Q: The target is phloem protein 2, from fabids: MGKNCFMFYARDLSITWSENNNYWTWRQLKDASEESIEIAELVDVCWLEVHGKFDTKKLSPASLYEVTFVVMLKCPARGWKIPVNVALNLPDGSKQERKVGMLQQPKEQWMEIPVGEFRTSPEMLGEIQVSMYEFDGGKWKGGLIIKGVKIQPKTTC

The starting minibinder is: QNSIKSPFLNPKQEKEFEKLLKKVKKVLGGKSDYRALEFLHALLGRAFLNPEIKVNFEEFKENAEEAGVDLSDEILEKIFDLYEEALQ

Folding the sequences together gives this model.
């Protein structure tokens, strides 16, 4: 299998209000490799908006990839009764988007939220944008923790 | 060929929204409740994304009250007037 995998951590993402600690708190986390990474903890916003941009040229050619947010809901968490939007914008101009119910997974555990998938090809060379957002409902949201985004080969038969 | 766009403001909208937000911060006096600032950012940003859907002052005020934003009617009216000017 030797195909390239990437994990883009929260500091690599564009997170609206993230540099104001009234809205987001940055925390240190040691993973299994004991390497320290930063995670973003949502304190309180109505305008949830997260983007990541990645260049597909680093990915293995002719391969099916899945793009996934890695997040957690703390206990307690607030404002997640309404669904959250996730979207994947691809270099050919196409867009994959869906609504996600955030309360279907146990709190205090990392959950993987599939955003979309694509096959690397000459038409898919360039920048993808992955997004998580909710700002239409006017509801305060809090208690979300963002670790990052995984871009990994999808398991084949 | 269209470029891939964020689900938020286009560049023209973004420039106008930044101008509006600076004026709103001035009306708030820089000591506003952080919840009020974030709520107004969200409400005004939604309005910029959907300019064809007009928001009247009474709806604007109701949204602020539901969000628990503790601003006087005078301040809310000033901010609403700035919003209307920005979308002309």
């Amino acid at each position: 299998m030797g195909k390239n995998c990437f994990m883009f951590y929260a500091r690599d993402l564009s997170i609206t209000w993230s540099e104001n600690n009234n809205y987001w708190t940055w925390r240190q986390l040691k993973d299994a490799s004991e390497e320290s990474i930063e995670i973003a903890e949502l304190v309180d916003v109505c305008w949830l908006e997260v983007h990541g941009k990645f260049d597909t040229k680093k990915l293995s050619p002719a391969s099916l990839y899945e793009v996934t947010f890695v997040v957690m809901l703390k206990c307690p968490a607030r404002g997640w009764k309404i669904p959250v939007n996730v979207a994947l914008n691809l270099p050919d101009g196409s867009k994959q988007e869906r609504k996600v119910g955030m309360l279907q997974q146990p709190k205090e555990q990392w959950m993987e939220i599939p955003v979309g998938e694509f096959r690397t090809s000459p038409e898919m060379l360039g920048e993808i944008q992955v997004s998580m957002y909710e700002f239409d409902g006017g509801k305060w949201k809090g208690g979300l923790i963002i670790k990052g985004v995984k871009i990994q080969p999808k398991t084949t038969c | 060929q269209n470029s891939i766009k964020s689900p938020f403001l286009n560049p023209k909208q973004e420039k106008e929204f930044e101008k509006l937000l600076k004026k709103v911060k001035k009306v708030l006096g820089g000591k506003s409740d952080y919840r009020a600032l974030e709520f107004l950012h969200a409400l005004l940003g939604r309005a910029f994304l959907n300019p064809e859907i007009k928001v009247n002052f009474e709806e604007f005020k109701e949204n602020a009250e539901e969000a628990g934003v503790d601003l006087s009617d005078e301040i809310l009216e000033k901010i609403f007037d700035l919003y209307e000017e920005a979308l002309q």

A: Every structure and binding change here is computed, from a model's view of each variant's interface, and none is measured.

Q: The first step is Q1E, at the binder's N-terminus, with A67L in helix 3. Does it outperform the starting design?

A: The start has no reliable pose, so neither old residue has contacts to describe. The variant is predicted to underperform. It has no reliable pose either, which leaves the loss unexplained, and the start remains the incumbent.

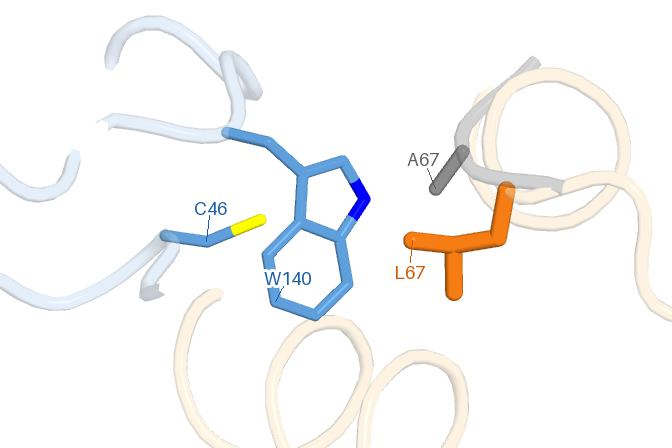
A67L near target Cys46 and Trp140, with the old side chain in gray, the new in orange and target residues in blue. Throughout, dashed lines are the polar contacts of just the one model drawn; the text counts only contacts that most of the models share.

Q: Is E38F with A42N, both in helix 2, worth synthesizing for tighter binding?

A: No, it is predicted to bind worse. An acid becomes aromatic and a small residue becomes polar, but neither version is placed firmly enough to show why that hurts.

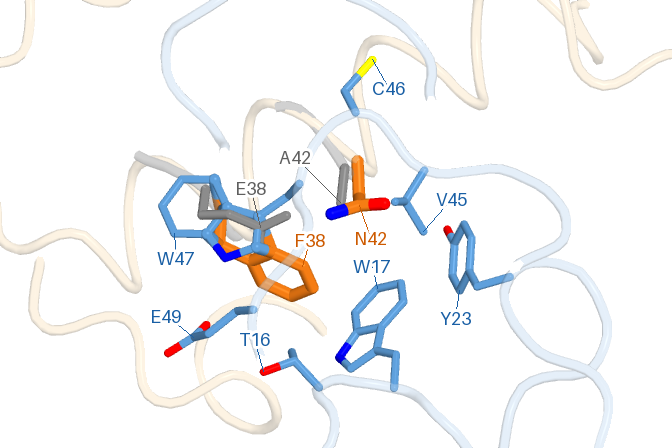
E38F and A42N near target Trp17, Tyr23 and Trp47, with the old binder laid onto the new pose.

Q: How do R35M and E38V, which remove two charges from helix 2, alter recognition of the target?

A: Predicted recognition worsens. The placement stays uncertain, so no particular contact can be blamed.

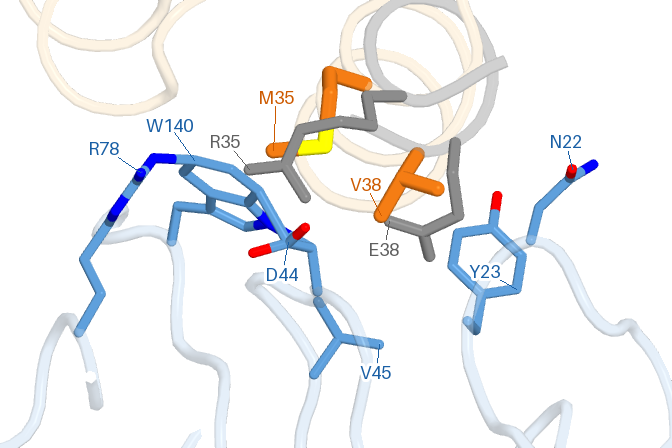
R35M and E38V near target Tyr23, Asp44 and Trp140, with the old binder laid onto the new pose.

Q: Does Q1N, with L37N in helix 2, beat the incumbent?

A: No, it falls behind in the prediction and remains without a dependable pose. Asparagine favors helices less than leucine does, though that is only a possible cause.

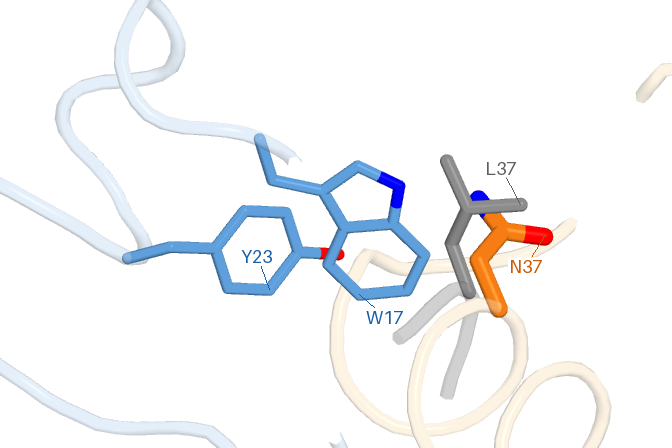
L37N beside target Trp17 and Tyr23.

Q: Would Y34Q with E38H, again in helix 2, be worth making?

A: No, weaker binding is expected. The pair removes a ring at one position and adds one a turn later, with no trustworthy contacts to interpret.

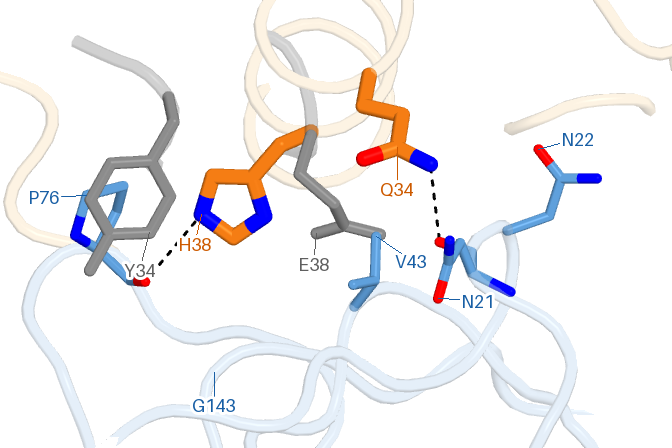
Y34Q and E38H near target Asn21, Asn22 and Val43, with the old binder laid onto the new pose.

Q: What happens to recognition with F8L in the N-terminal loop and A67M in helix 3?

A: It gets worse in the model. Both positions stay hydrophobic, and the pose is still too uncertain to suggest a reason.

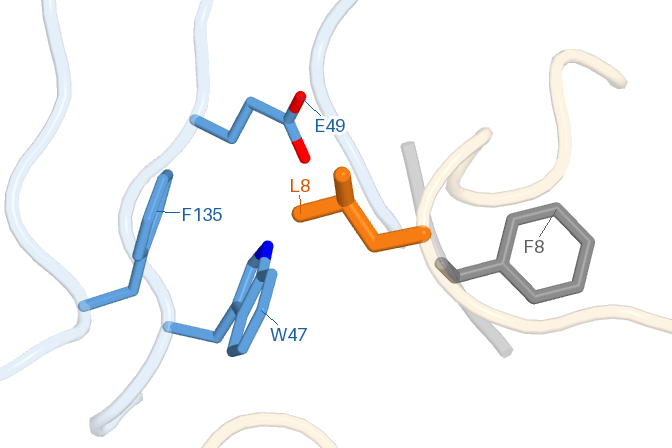
F8L near target Trp47, Glu49 and Phe135, with the old binder laid onto the new pose.

Q: Does R35Q with L49Y, both in helix 2, outperform the incumbent?

A: No, it is predicted to underperform. Dropping a positive charge and adding an aromatic ring leaves the docking unresolved and the loss unexplained.

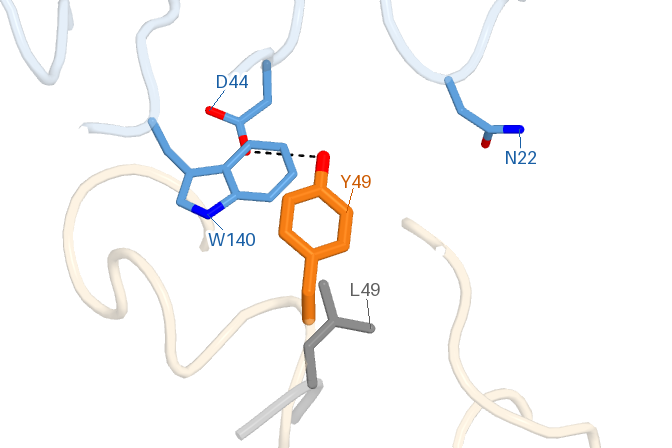
L49Y with target Asn22, Asp44 and Trp140, the old binder laid onto the new pose.

Q: Y34H and F39M replace two aromatic residues in helix 2. Is that variant worth synthesizing?

A: Yes, likely so: predicted binding improves, and it becomes the incumbent. A credible pose emerges, in which binder His34 rests against target Asn22 and Tyr23 and makes a backbone hydrogen bond with Tyr23. Binder Met39 only grazes target Trp140. A smaller ring and a more flexible side chain may let the helix settle, but their effects cannot be separated.

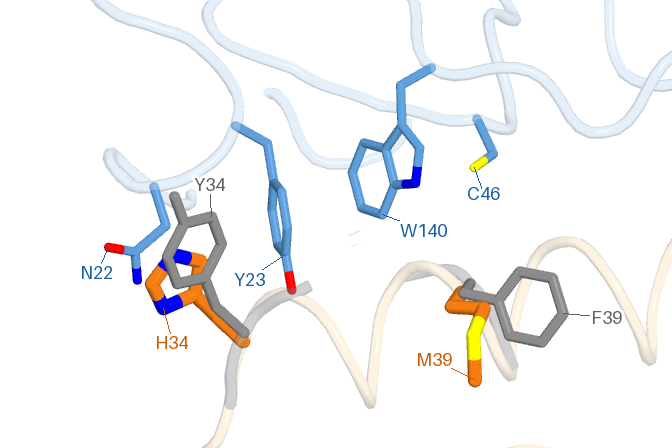
Y34H and F39M with target Asn22, Tyr23, Cys46 and Trp140.

Q: How do E38F and R46K, in helix 2, alter recognition?

A: Binder Glu38 sits among target Trp17, Tyr23, Val45, Cys46 and Trp140, hydrogen bonding to the backbone of Cys46 and Trp47. Binder Arg46 lies against target Asp136 and bonds to its backbone. With the mutations, predicted recognition worsens sharply and the pose becomes unreliable. A rigid phenyl ring may not fit that enclosed site, and lysine may not reproduce arginine's hydrogen bond.

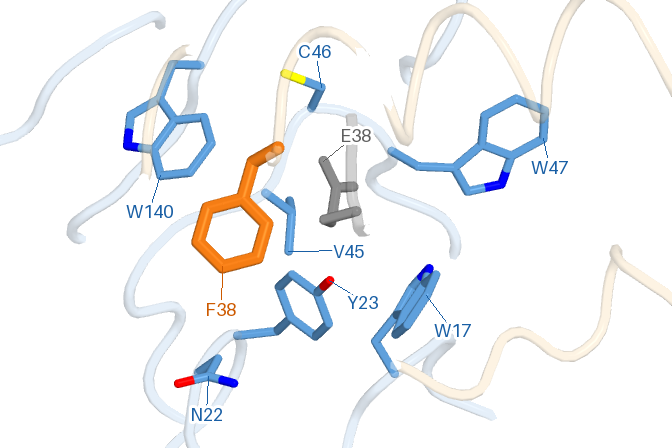
E38F among target Trp17, Tyr23, Val45, Cys46 and Trp140.

Q: Does F17M in helix 1, with G45H in helix 2, bind better than the incumbent?

A: Binder Phe17 leans on target Trp17, while binder Gly45 just brushes target Trp47. The variant is predicted to do far worse, with no dependable placement. Losing an aromatic contact could be costly, as could putting a ring where glycine leaves room for the tryptophan.

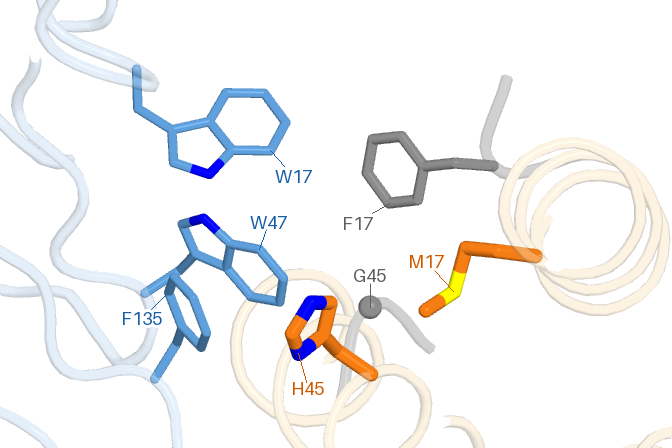
F17M and G45H with target Trp17, Trp47 and Phe135.

Q: Is R35N in helix 2, with E66Q in helix 3, a candidate for synthesis?

A: Binder Arg35 forms a salt bridge with target Asp44 and lies against Trp140, despite the like charge of Arg78 nearby. Binder Glu66 pairs with target Lys139. The variant probably binds much worse, by the prediction, and loses its defined pose. Neutral amides cannot keep either salt bridge, which may be the reason.

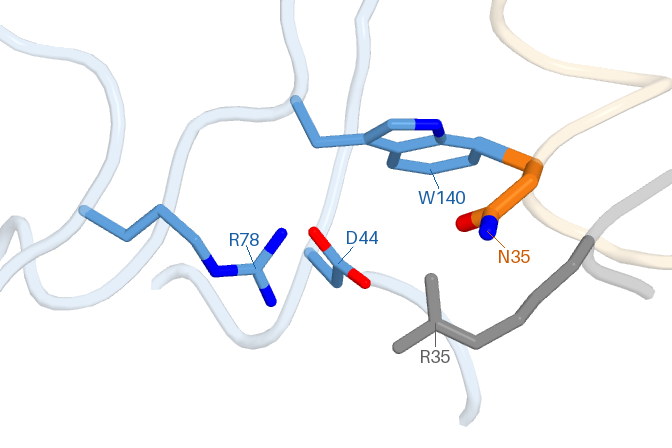
R35N with target Asp44, Arg78 and Trp140.

Q: What do F8L in the loop and E66V in helix 3 do to recognition?

A: Binder Phe8 covers target Glu49, His51, Tyr133 and Phe135, and Glu66 has its bridge to target Lys139. Modelled recognition drops steeply, and the docking becomes uncertain. Leucine lacks the broad, flat face that plausibly suits this aromatic patch, but the loss of the acid could also contribute.

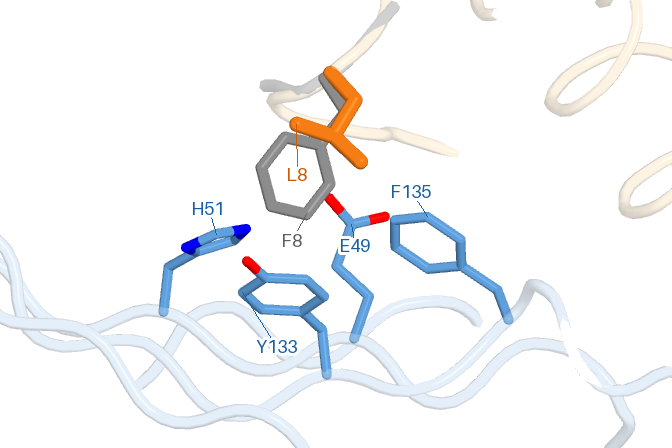
F8L with target Glu49, His51, Tyr133 and Phe135.

Q: Does N2R near the N-terminus, with R35E in helix 2, outperform the incumbent?

A: Binder Asn2 has no consistent partner, whereas Arg35 engages target Asp44 and Trp140. The variant is predicted to underperform badly, without a reliable pose. Glutamate might seem to suit the neighboring target Arg78, but it would also face the negative Asp44. That is the likelier problem, though N2R is not ruled out.

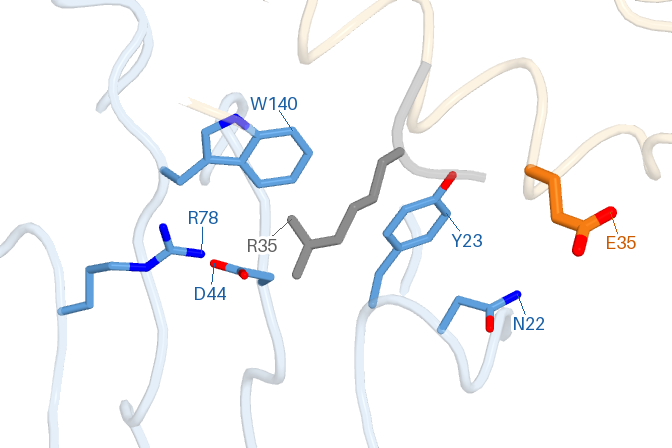
R35E near target Asp44, Arg78 and Trp140, with the variant laid onto the earlier design's pose.

Q: Is P7E alone, in the N-terminal loop, worth making?

A: Binder Pro7 rests on target His51. The variant is likely worth making, since predicted binding improves, and it takes over as incumbent. Glu7 keeps the His51 contact and adds a salt bridge with target Lys53 and a backbone hydrogen bond with target Glu49. The gain belongs to this one mutation, probably because it supplies a complementary charge and frees the backbone from proline's ring.

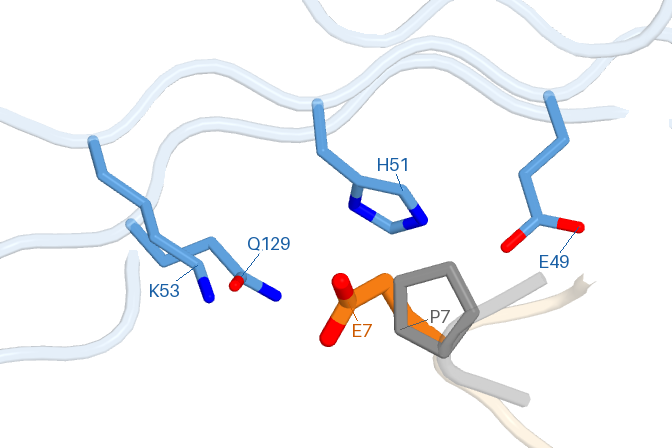
P7E with target Glu49, His51, Lys53 and Gln129.

Q: How does recognition change with I4S in the loop and H41F in helix 2?

A: Binder Ile4 touches target Trp17, and binder His41 contacts both Trp17 and Trp47. Predicted recognition improves, and both mutations are carried forward. Ser4 still meets Trp17, while Phe41 keeps both tryptophans and also reaches target Thr16. A nonpolar ring plausibly suits those tryptophans better than histidine, though serine may share the credit.

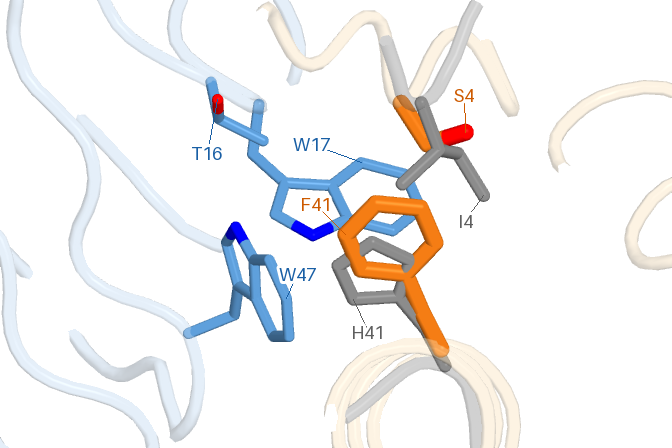
I4S and H41F with target Thr16, Trp17 and Trp47.

Q: Does S4F in the loop, with R35F in helix 2, beat this incumbent?

A: Binder Ser4 lies against target Trp17, and Arg35 still holds target Asp44 and Trp140. The variant falls far behind in the prediction, and its placement is uncertain. Phenylalanine could lie against a tryptophan at either position, but it cannot pair with Asp44 and may crowd the loop.

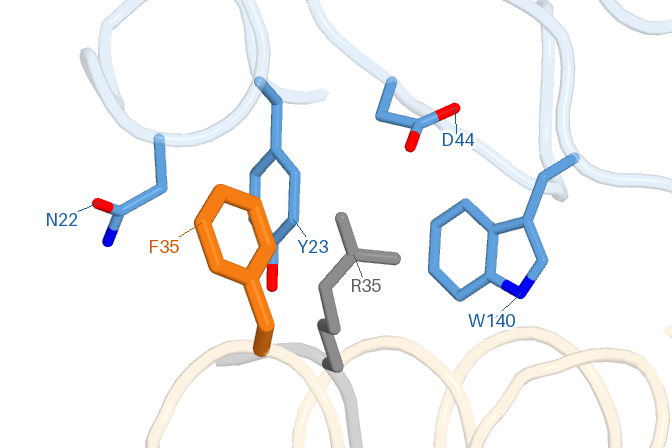
R35F with target Asn22, Tyr23, Asp44 and Trp140.

Q: Would L37E with E38M, neighbors in helix 2, be worth synthesizing?

A: Binder Leu37 only skims target Tyr23. Glu38 occupies the site lined by target Trp17, Tyr23, Val45, Cys46 and Trp140, with its hydrogen bonds to the target backbone. The variant is likely worth making: it is predicted to bind better and becomes the incumbent.

Glu37 remains at the margin. Met38 gives up the hydrogen bonds but keeps the packing and extends it to target Trp47, while binder Leu49 loses touch with that tryptophan. A flexible, uncharged chain may fill this largely nonpolar site without the cost of burying an acid. That would fit the losses with the differently shaped phenylalanine, valine and histidine, although every one of these changes came with a second mutation.

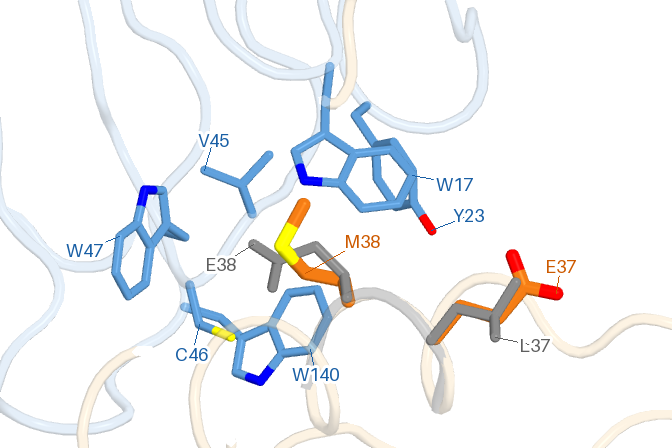
L37E and E38M with target Trp17, Tyr23, Val45, Cys46, Trp47 and Trp140.

Q: How do E7L in the loop and G45W in helix 2 affect recognition?

A: Binder Glu7 engages target Glu49, His51 and Lys53, and Gly45 lightly touches target Trp47. Recognition is predicted to become far worse, with no trustworthy pose. Leucine cannot form the Lys53 salt bridge, and tryptophan, like histidine earlier, may be too large for position 45.

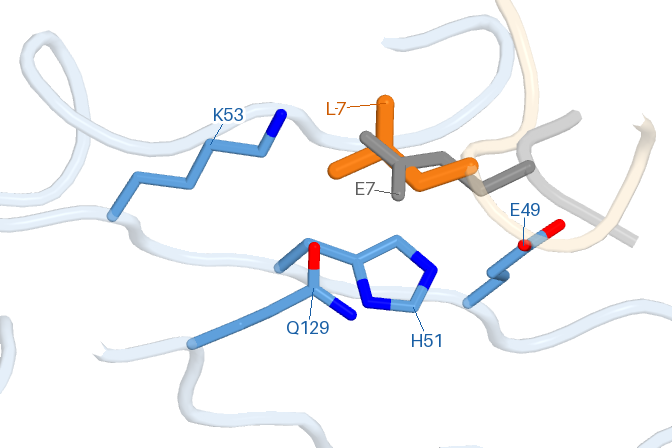
E7L with target Glu49, His51, Lys53 and Gln129.

Q: Which design is best overall?

A: It is the one carrying I4S, P7E, Y34H, L37E, E38M, F39M and H41F. It has a confidently modelled interface and is predicted to bind far better than the start.

Its sequence is: QNSSKSEFLNPKQEKEFEKLLKKVKKVLGGKSDHRAEMMLFALLGRAFLNPEIKVNFEEFKENAEEAGVDLSDEILEKIFDLYEEALQ

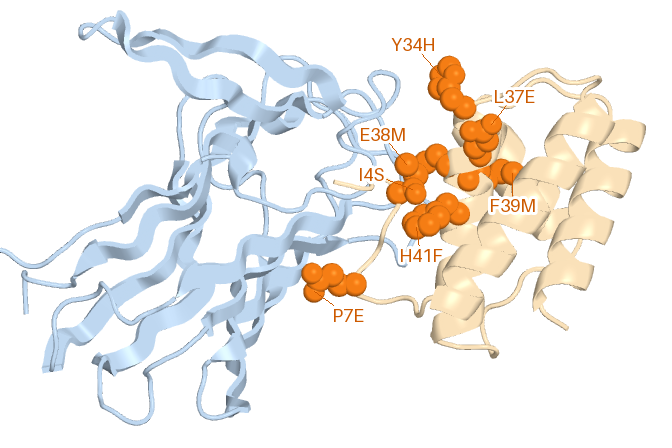
The final complex, with the target in pale blue, the binder in pale orange and side chains that differ from the start as orange spheres.

Q: What does this target want from a binder?

A: The predictions favor nonpolar packing around the target's Trp17, Tyr23, Trp47 and Trp140, supplied mostly by helix 2. Binder position 38 is central and appears to suit a flexible methionine. Around it, the favored design has phenylalanines at 17 and 41 against target Trp17, histidine at 34 against Tyr23, and small alanines at 42 and 67 against Trp47 and Trp140 respectively.

The binder's N-terminal loop supplies a second contact area, with hydrogen bonds to target Ser14, Thr16, Glu19 and Glu49, and an aromatic ring at position 8 over His51, Tyr133 and Phe135. Charge and polar contacts complete the fit: an acid at binder position 7 for target Lys53, arginine at 35 for Asp44, and arginine at 46 for the backbone near Phe135.

The predictions argue against replacing binder Arg35, Phe8 or Phe17, neutralizing Glu7 or Glu66, putting a ring or a branched side chain at 38, or adding bulk at Gly45. Only P7E stands as a single mutation, so the other preferences are inferences from pairs.